# Side-chain requirements of an antibody Fv against a DUF2190 domain

A surface that mixes arginines, small hydrophobic patches and exposed backbone poses an awkward chemical problem: a binder must accommodate charge, cover nonpolar groups and satisfy hydrogen bonds within a small area. Such a site, formed largely by loops of a DUF2190 domain-containing protein from Lentisphaeria, was the target here. All structures and binding changes came from computational prediction, and none was measured experimentally.

Target sequence: MQARYIQRGESIDFLPDRDIAAGEIVIRNGLIGVARIPVKKGTLGSLALSGVFDVTKPVRCAFSVGAAVYWDTVRQSAVTSGEVLLGLAAESSKLNDSHVRVILNSGGITINNNEATLNWQTIN

Starting Fv: VH: EVKLEESGGGLVQPGGSMKLSCVASGFTFSDYFINWVRQSPEKGLEWVAEILNKVNGYGTHYAESVKGRFTISRDDSKSSVYLQMNNLRPEDTGIYYCTREINGKFDYWGQGTLVTVSA VL: DIVLTQSPASLAVSLGQRATISCRASESVRLEKFLYLNWFQQKPGQPPKLLIYSAKILASGVPARFSGSGSGTDFSLNIHPMEEDDIAMYFCQQLLEYPLTFGGGTKLEIK

Residues were numbered sequentially along each chain, rather than by an antibody convention. Each mutant was built from, and compared with, the working design, meaning the best obtained up to that point.

## The Arg60 region and its flanks

With phenylalanine in place of heavy-chain Asn56 and asparagine in place of light-chain Phe34, the binder was predicted to bind worse. Asn56 had only grazed target Ala62 and Leu95, whereas Phe34 had rested against target Lys57, Pro58 and Ser77. The mutant had no reliable pose, so lost aromatic packing could not be distinguished from crowding at position 56.

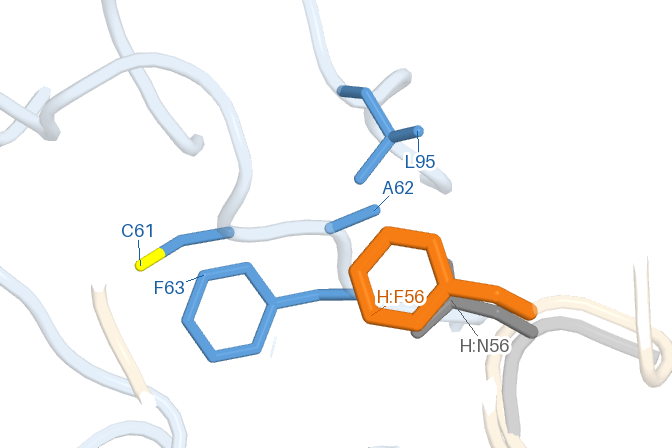
Phenylalanine in place of heavy-chain Asn56, overlaid on the earlier pose near target Ala62 and Leu95, with the old side chain gray, the new one orange and target residues blue. Throughout, dashed lines are the polar contacts of just the one model drawn; the discussion ignores those that don't recur across predictions.

Against the working design, the mutant with aspartate in place of heavy-chain Asn103 and glutamate in place of light-chain Tyr98 won on predicted affinity. Glu98 converted a hydrogen bond with target Arg60 into a salt bridge, joining those from heavy-chain Glu50 and Glu101. Asp103 kept the packing on target Cys61 and Val79 and the hydrogen bonds to Arg75 and Thr80, and added packing on Thr80. Extra negative charge plausibly suited this basic surface, although neither substitution was tested alone. Both were carried forward.

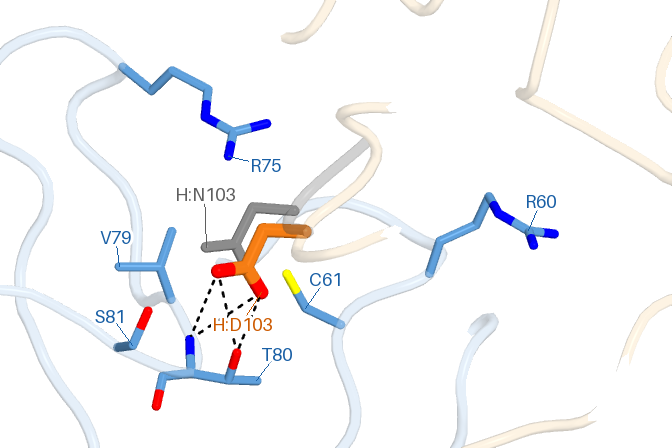
Aspartate in place of heavy-chain Asn103, near target Cys61, Arg75, Val79 and Thr80.

Asparagine in place of heavy-chain Gly57, with aspartate in place of light-chain Glu32, gave superior modelled binding, and both were retained. Position 57 made no steady contact before or after, and the shorter Asp32 gave up a hydrogen bond to target Ser98. Light-chain Ser54 gained packing on target Arg75, but the contacts did not clearly explain the improvement.

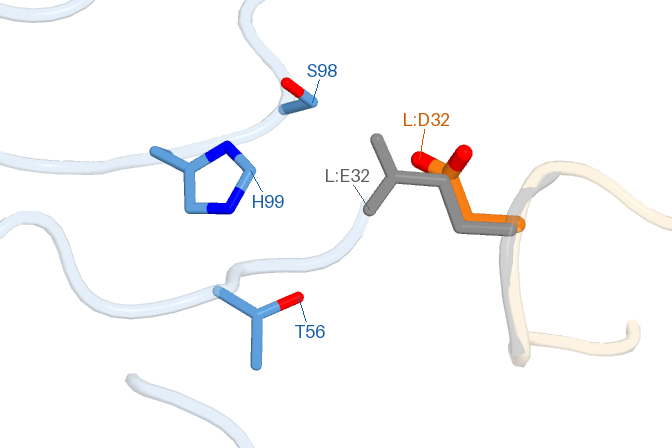
Aspartate in place of light-chain Glu32, near target Thr56, Ser98 and His99.

The mutant with asparagine in place of heavy-chain Gly104 was predicted to be the stronger binder and became the working design. Glycine had made no steady contact, whereas the new amide hydrogen-bonded to the backbone of target Val59 and to Arg75, against which it also packed. Target Arg75 also gained a hydrogen bond from light-chain Ser54, lost packing with light-chain Tyr53 and no longer lay close to the like charge of heavy-chain Lys105. This single substitution probably helped by supplying a partner for unused polar groups.

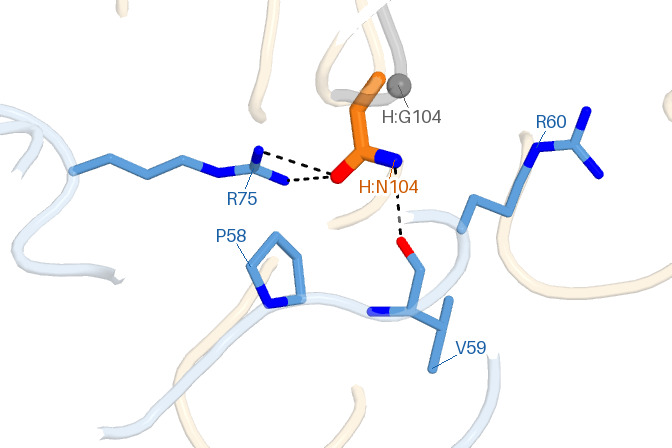
Asparagine in place of heavy-chain Gly104, near target Val59, Arg60 and Arg75.

## The rim near Leu95, Gln76 and Arg75

With tyrosine in place of heavy-chain Asn56 and arginine in place of light-chain Lys33, predicted affinity decreased sharply. Asn56 had packed on target Leu95, and Lys33 had contacted target Gln76 through packing and a hydrogen bond to its backbone. No dependable pose remained. A second setback involving a ring at position 56 suggested limited room there, without proving it.

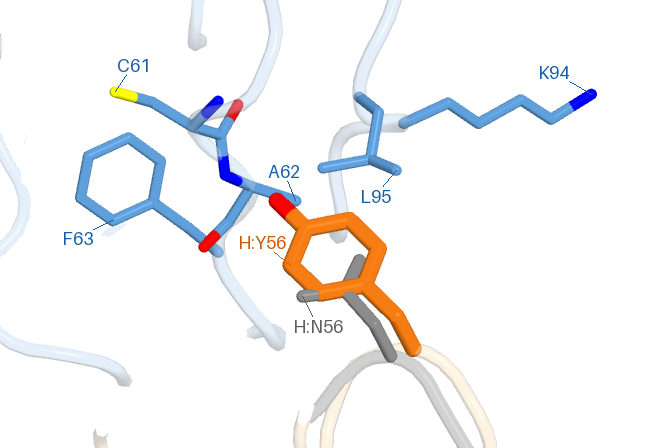
Tyrosine in place of heavy-chain Asn56, overlaid on the earlier pose near target Ala62, Phe63 and Leu95.

Modelling suggested that, with phenylalanine in place of light-chain Lys33, the binder retained about the same affinity. The ring made no steady contact, so the interactions with target Gln76 appeared dispensable. Lys33 was kept.

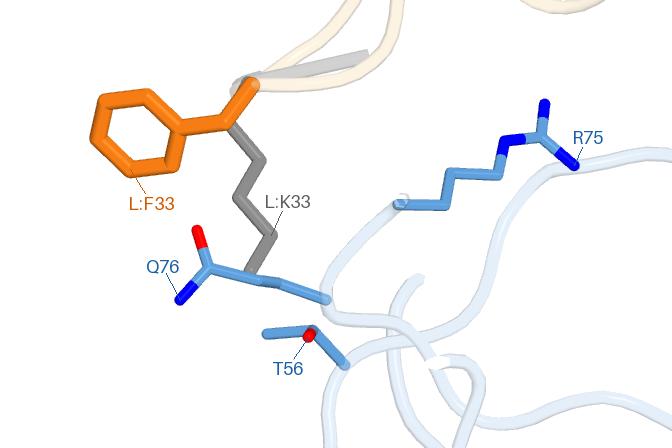
Phenylalanine in place of light-chain Lys33, near target Arg75 and Gln76.

With leucine in place of light-chain Ser54 and lysine in place of light-chain Leu96, the binder was expected to bind about as well as before. Leu54 exchanged a hydrogen bond to target Arg75 for packing, while position 96 still only brushed target Val59. Arg75 also lost packing with heavy-chain Asn104 and again lay near heavy-chain Lys105. Gains and losses may have cancelled, and neither substitution was adopted.

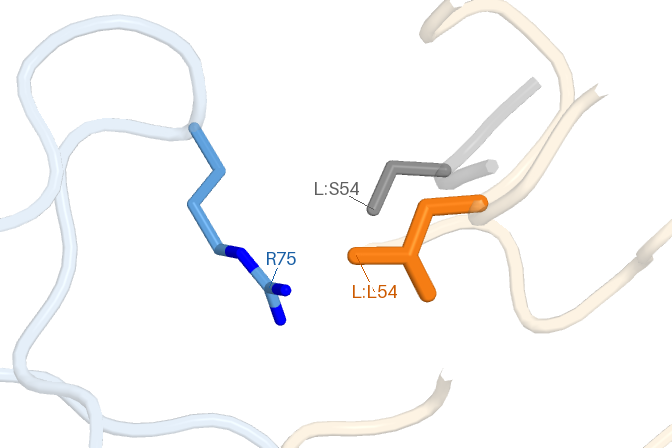
Leucine in place of light-chain Ser54, beside target Arg75.

The mutant with serine in place of heavy-chain Asn56 and valine in place of light-chain Leu100 tied with the working design on predicted affinity and was set aside. The shorter side chains gave up packing on target Leu95 and Arg60, respectively, suggesting that neither contact contributed much.

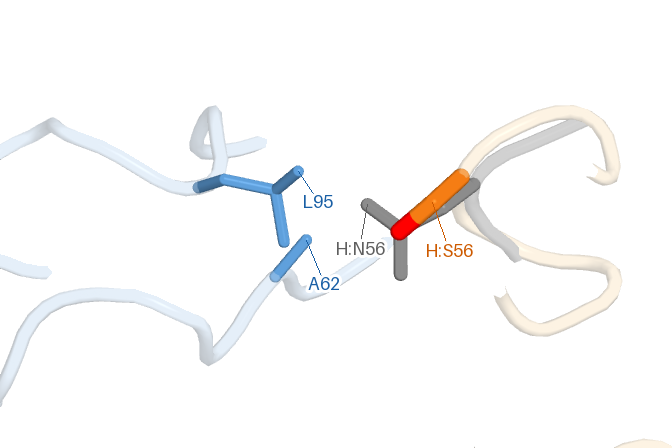
Serine in place of heavy-chain Asn56, near target Ala62 and Leu95.

## The Pro58 patch and the arginine pair

Serine in place of light-chain Phe34, with leucine in place of light-chain Tyr36, gave far inferior computed binding. Both rings had packed on target Pro58. Phe34 had also covered target Lys57, Arg75 and Ser77, while Tyr36 had packed on target Val59 and hydrogen-bonded to its backbone. Aromatic faces fit well against proline, and removing both may explain why no credible pose was found.

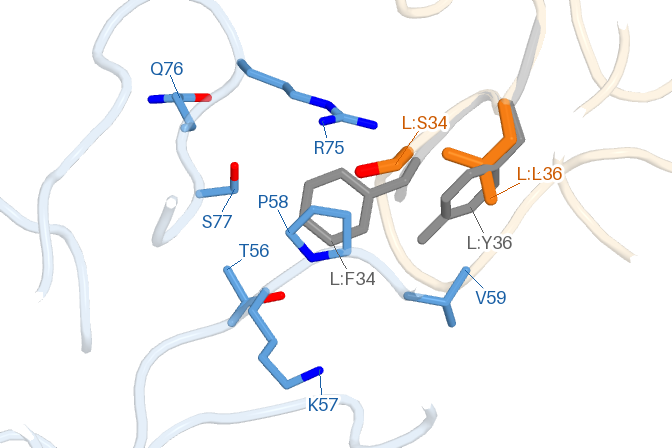
Serine and leucine in place of light-chain Phe34 and Tyr36, respectively, overlaid on the earlier pose near target Lys57, Pro58 and Val59.

The mutant with asparagine in place of light-chain Ile57 was predicted to be the weaker binder. Isoleucine had packed on target Val74 and Arg75, but asparagine reached only Val74. Light-chain Tyr53 regained contact with Arg75, and heavy-chain Val55 lost contact with target Phe63. A polar amide was presumably a poorer match for valine and the hydrocarbon stem of arginine.

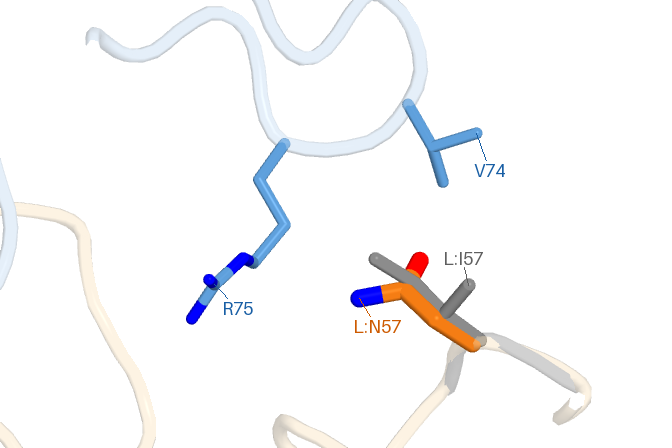
Asparagine in place of light-chain Ile57, near target Val74 and Arg75.

With leucine in place of heavy-chain Glu101 and phenylalanine in place of heavy-chain Asp103, modelled affinity fell steeply, and the pose became uncertain. Glu101 had formed a salt bridge with target Arg60, and Asp103 had by then hydrogen-bonded to target Arg75, Thr80 and Ser81. Nonpolar side chains could replace neither the charges nor the side-chain hydrogen bonds, a likely reason for the loss.

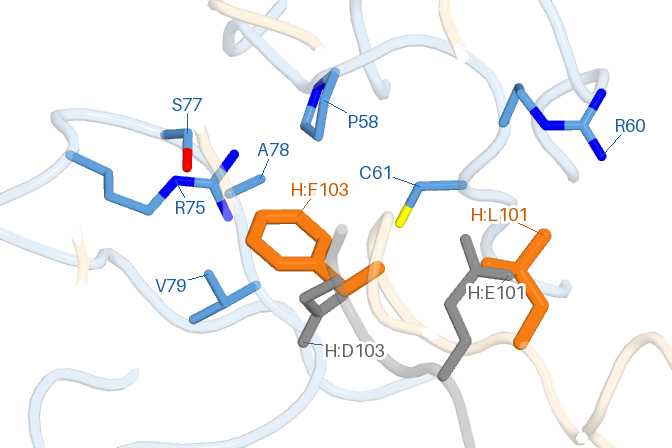
Leucine and phenylalanine in place of heavy-chain Glu101 and Asp103, respectively, near target Arg60, Cys61, Arg75 and Val79.

Modelling suggested that, with lysine in place of heavy-chain Glu101 and methionine in place of light-chain Phe34, the binder lost much of its affinity. No trustworthy pose emerged. Lysine would put a positive charge where target Arg60 had found an acid, and methionine lacked the flat face that had covered target Pro58. Either could have been responsible.

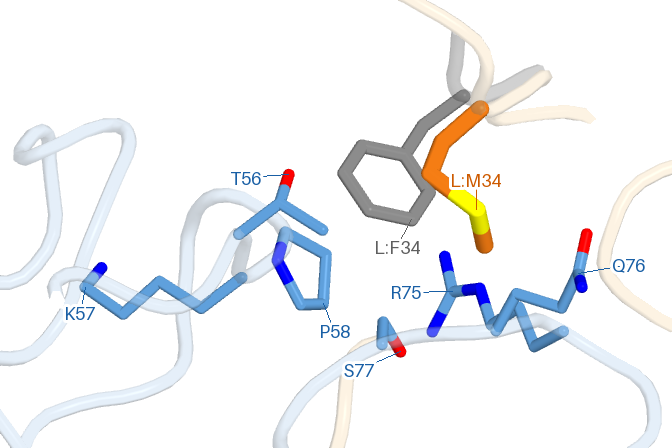
Methionine in place of light-chain Phe34, overlaid on the earlier pose near target Lys57, Pro58 and Ser77.

With leucine in place of heavy-chain Lys105 and histidine in place of light-chain Ala59, the binder was predicted to bind better, and both were carried forward. Neither original residue had made steady contact; Leu105 only skimmed target Arg75, and His59 made no lasting contact. Arg75 regained packing with light-chain Tyr53 but lost its hydrogen bonds to heavy-chain Asn104 and light-chain Ser54. Removing a positive charge near Arg75 may have helped, although the contacts alone did not account for the gain.

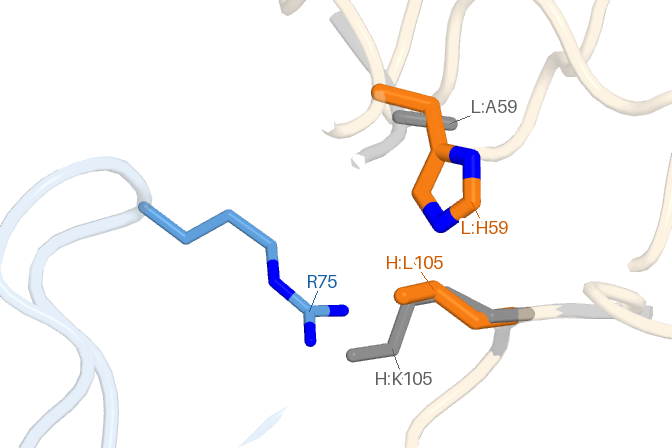
Leucine in place of heavy-chain Lys105 and histidine in place of light-chain Ala59, shown with target Arg75.

## The Thr56 to Val59 segment

Against the working design, the mutant with threonine in place of heavy-chain Asn104 and asparagine in place of light-chain Phe34 lost on predicted affinity. Thr104 hydrogen-bonded to target Arg75 instead of the Val59 backbone. Asn34 bonded to the backbone of target Lys57 but surrendered the ring's packing on Thr56, Lys57, Pro58 and Ser77. The new hydrogen bonds apparently did not repay those losses.

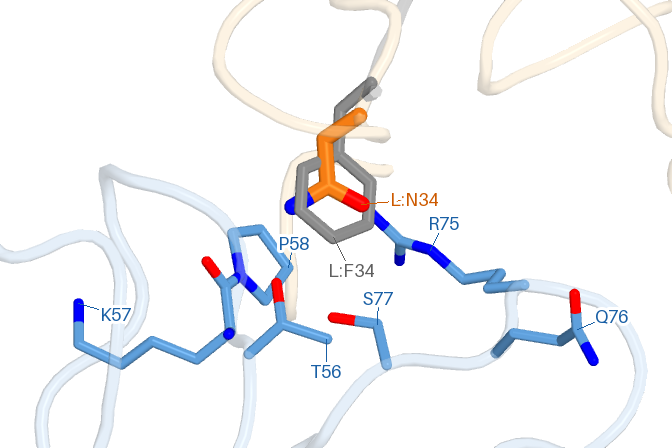
Asparagine in place of light-chain Phe34, near target Thr56, Lys57, Pro58 and Ser77.

Aspartate in place of heavy-chain Val55, with asparagine in place of light-chain Phe34, gave inferior modelled binding. Val55 had packed on target Phe63 and Ser64, whereas Asp55 scarcely reached Ser64. Asn34 made only glancing contact with the patch that phenylalanine had covered. Two nonpolar contacts were thus eroded at once, and hydrogen bonds gained at target Arg75 seemingly failed to compensate.

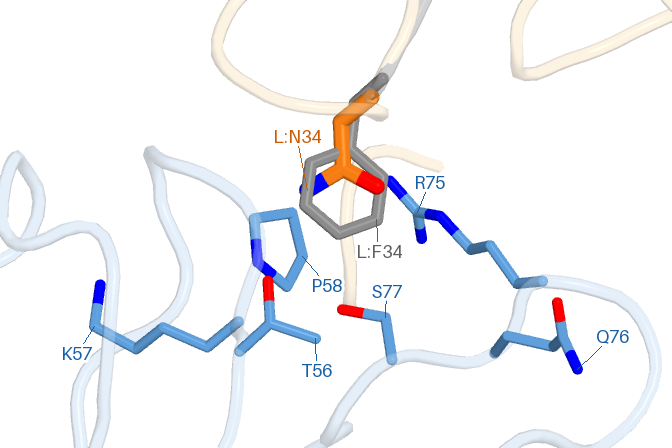
Asparagine in place of light-chain Phe34 in this mutant, with target Thr56, Lys57, Pro58 and Ser77.

The mutant with valine in place of heavy-chain Leu105 and asparagine in place of light-chain Tyr36 was computed to bind more weakly. Position 105 remained in marginal contact with target Arg75. Asn36 lost tyrosine's packing on target Pro58 and Val59 and its hydrogen bond to the Val59 backbone, making this substitution the likelier cause.

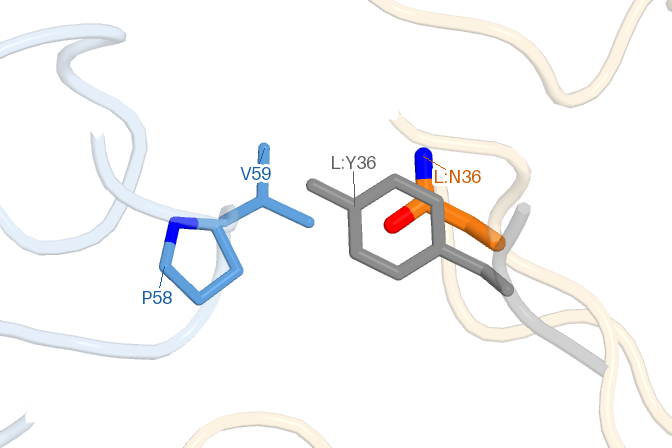
Asparagine in place of light-chain Tyr36, near target Pro58 and Val59.

## The interface as a whole

The best design carried heavy-chain Asn57, Asp103, Asn104 and Leu105, together with light-chain Asp32, His59 and Glu98. It had a confidently modelled interface and was predicted to bind far better than the starting Fv.

Final Fv: VH: EVKLEESGGGLVQPGGSMKLSCVASGFTFSDYFINWVRQSPEKGLEWVAEILNKVNNYGTHYAESVKGRFTISRDDSKSSVYLQMNNLRPEDTGIYYCTREIDNLFDYWGQGTLVTVSA VL: DIVLTQSPASLAVSLGQRATISCRASESVRLDKFLYLNWFQQKPGQPPKLLIYSAKILHSGVPARFSGSGSGTDFSLNIHPMEEDDIAMYFCQQLLEEPLTFGGGTKLEIK

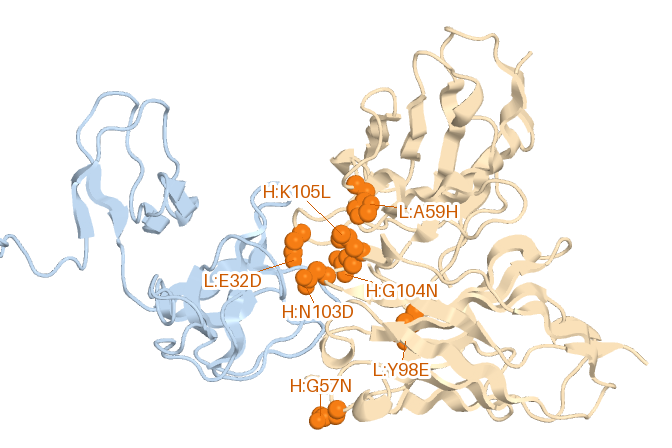
The final complex, with the target pale blue, the binder pale orange and side chains that differ from the start as orange spheres.

The predictions favored acids around target Arg60, supplied by heavy-chain Glu50 and Glu101 and light-chain Glu98. They also favored compact polar side chains at heavy-chain positions 103 and 104: aspartate toward target Thr80 and Ser81, and asparagine toward the Val59 backbone. The patch around target Pro58 appeared best served by the rings of light-chain Phe34 and Tyr36, and target Val74 and Phe63 by branched nonpolar residues at light-chain 57 and heavy-chain 55, respectively. Light-chain positions 33, 54, 96 and 100 tolerated some change.

The clearest single thing to avoid was a polar amide at light-chain 57. On the evidence of paired substitutions only, the predictions also disfavored removing either light-chain ring, replacing the acids at heavy-chain 101 and 103 with nonpolar or basic side chains, placing a ring at heavy-chain 56 and, more tentatively, leaving a positive charge at heavy-chain 105 near target Arg75.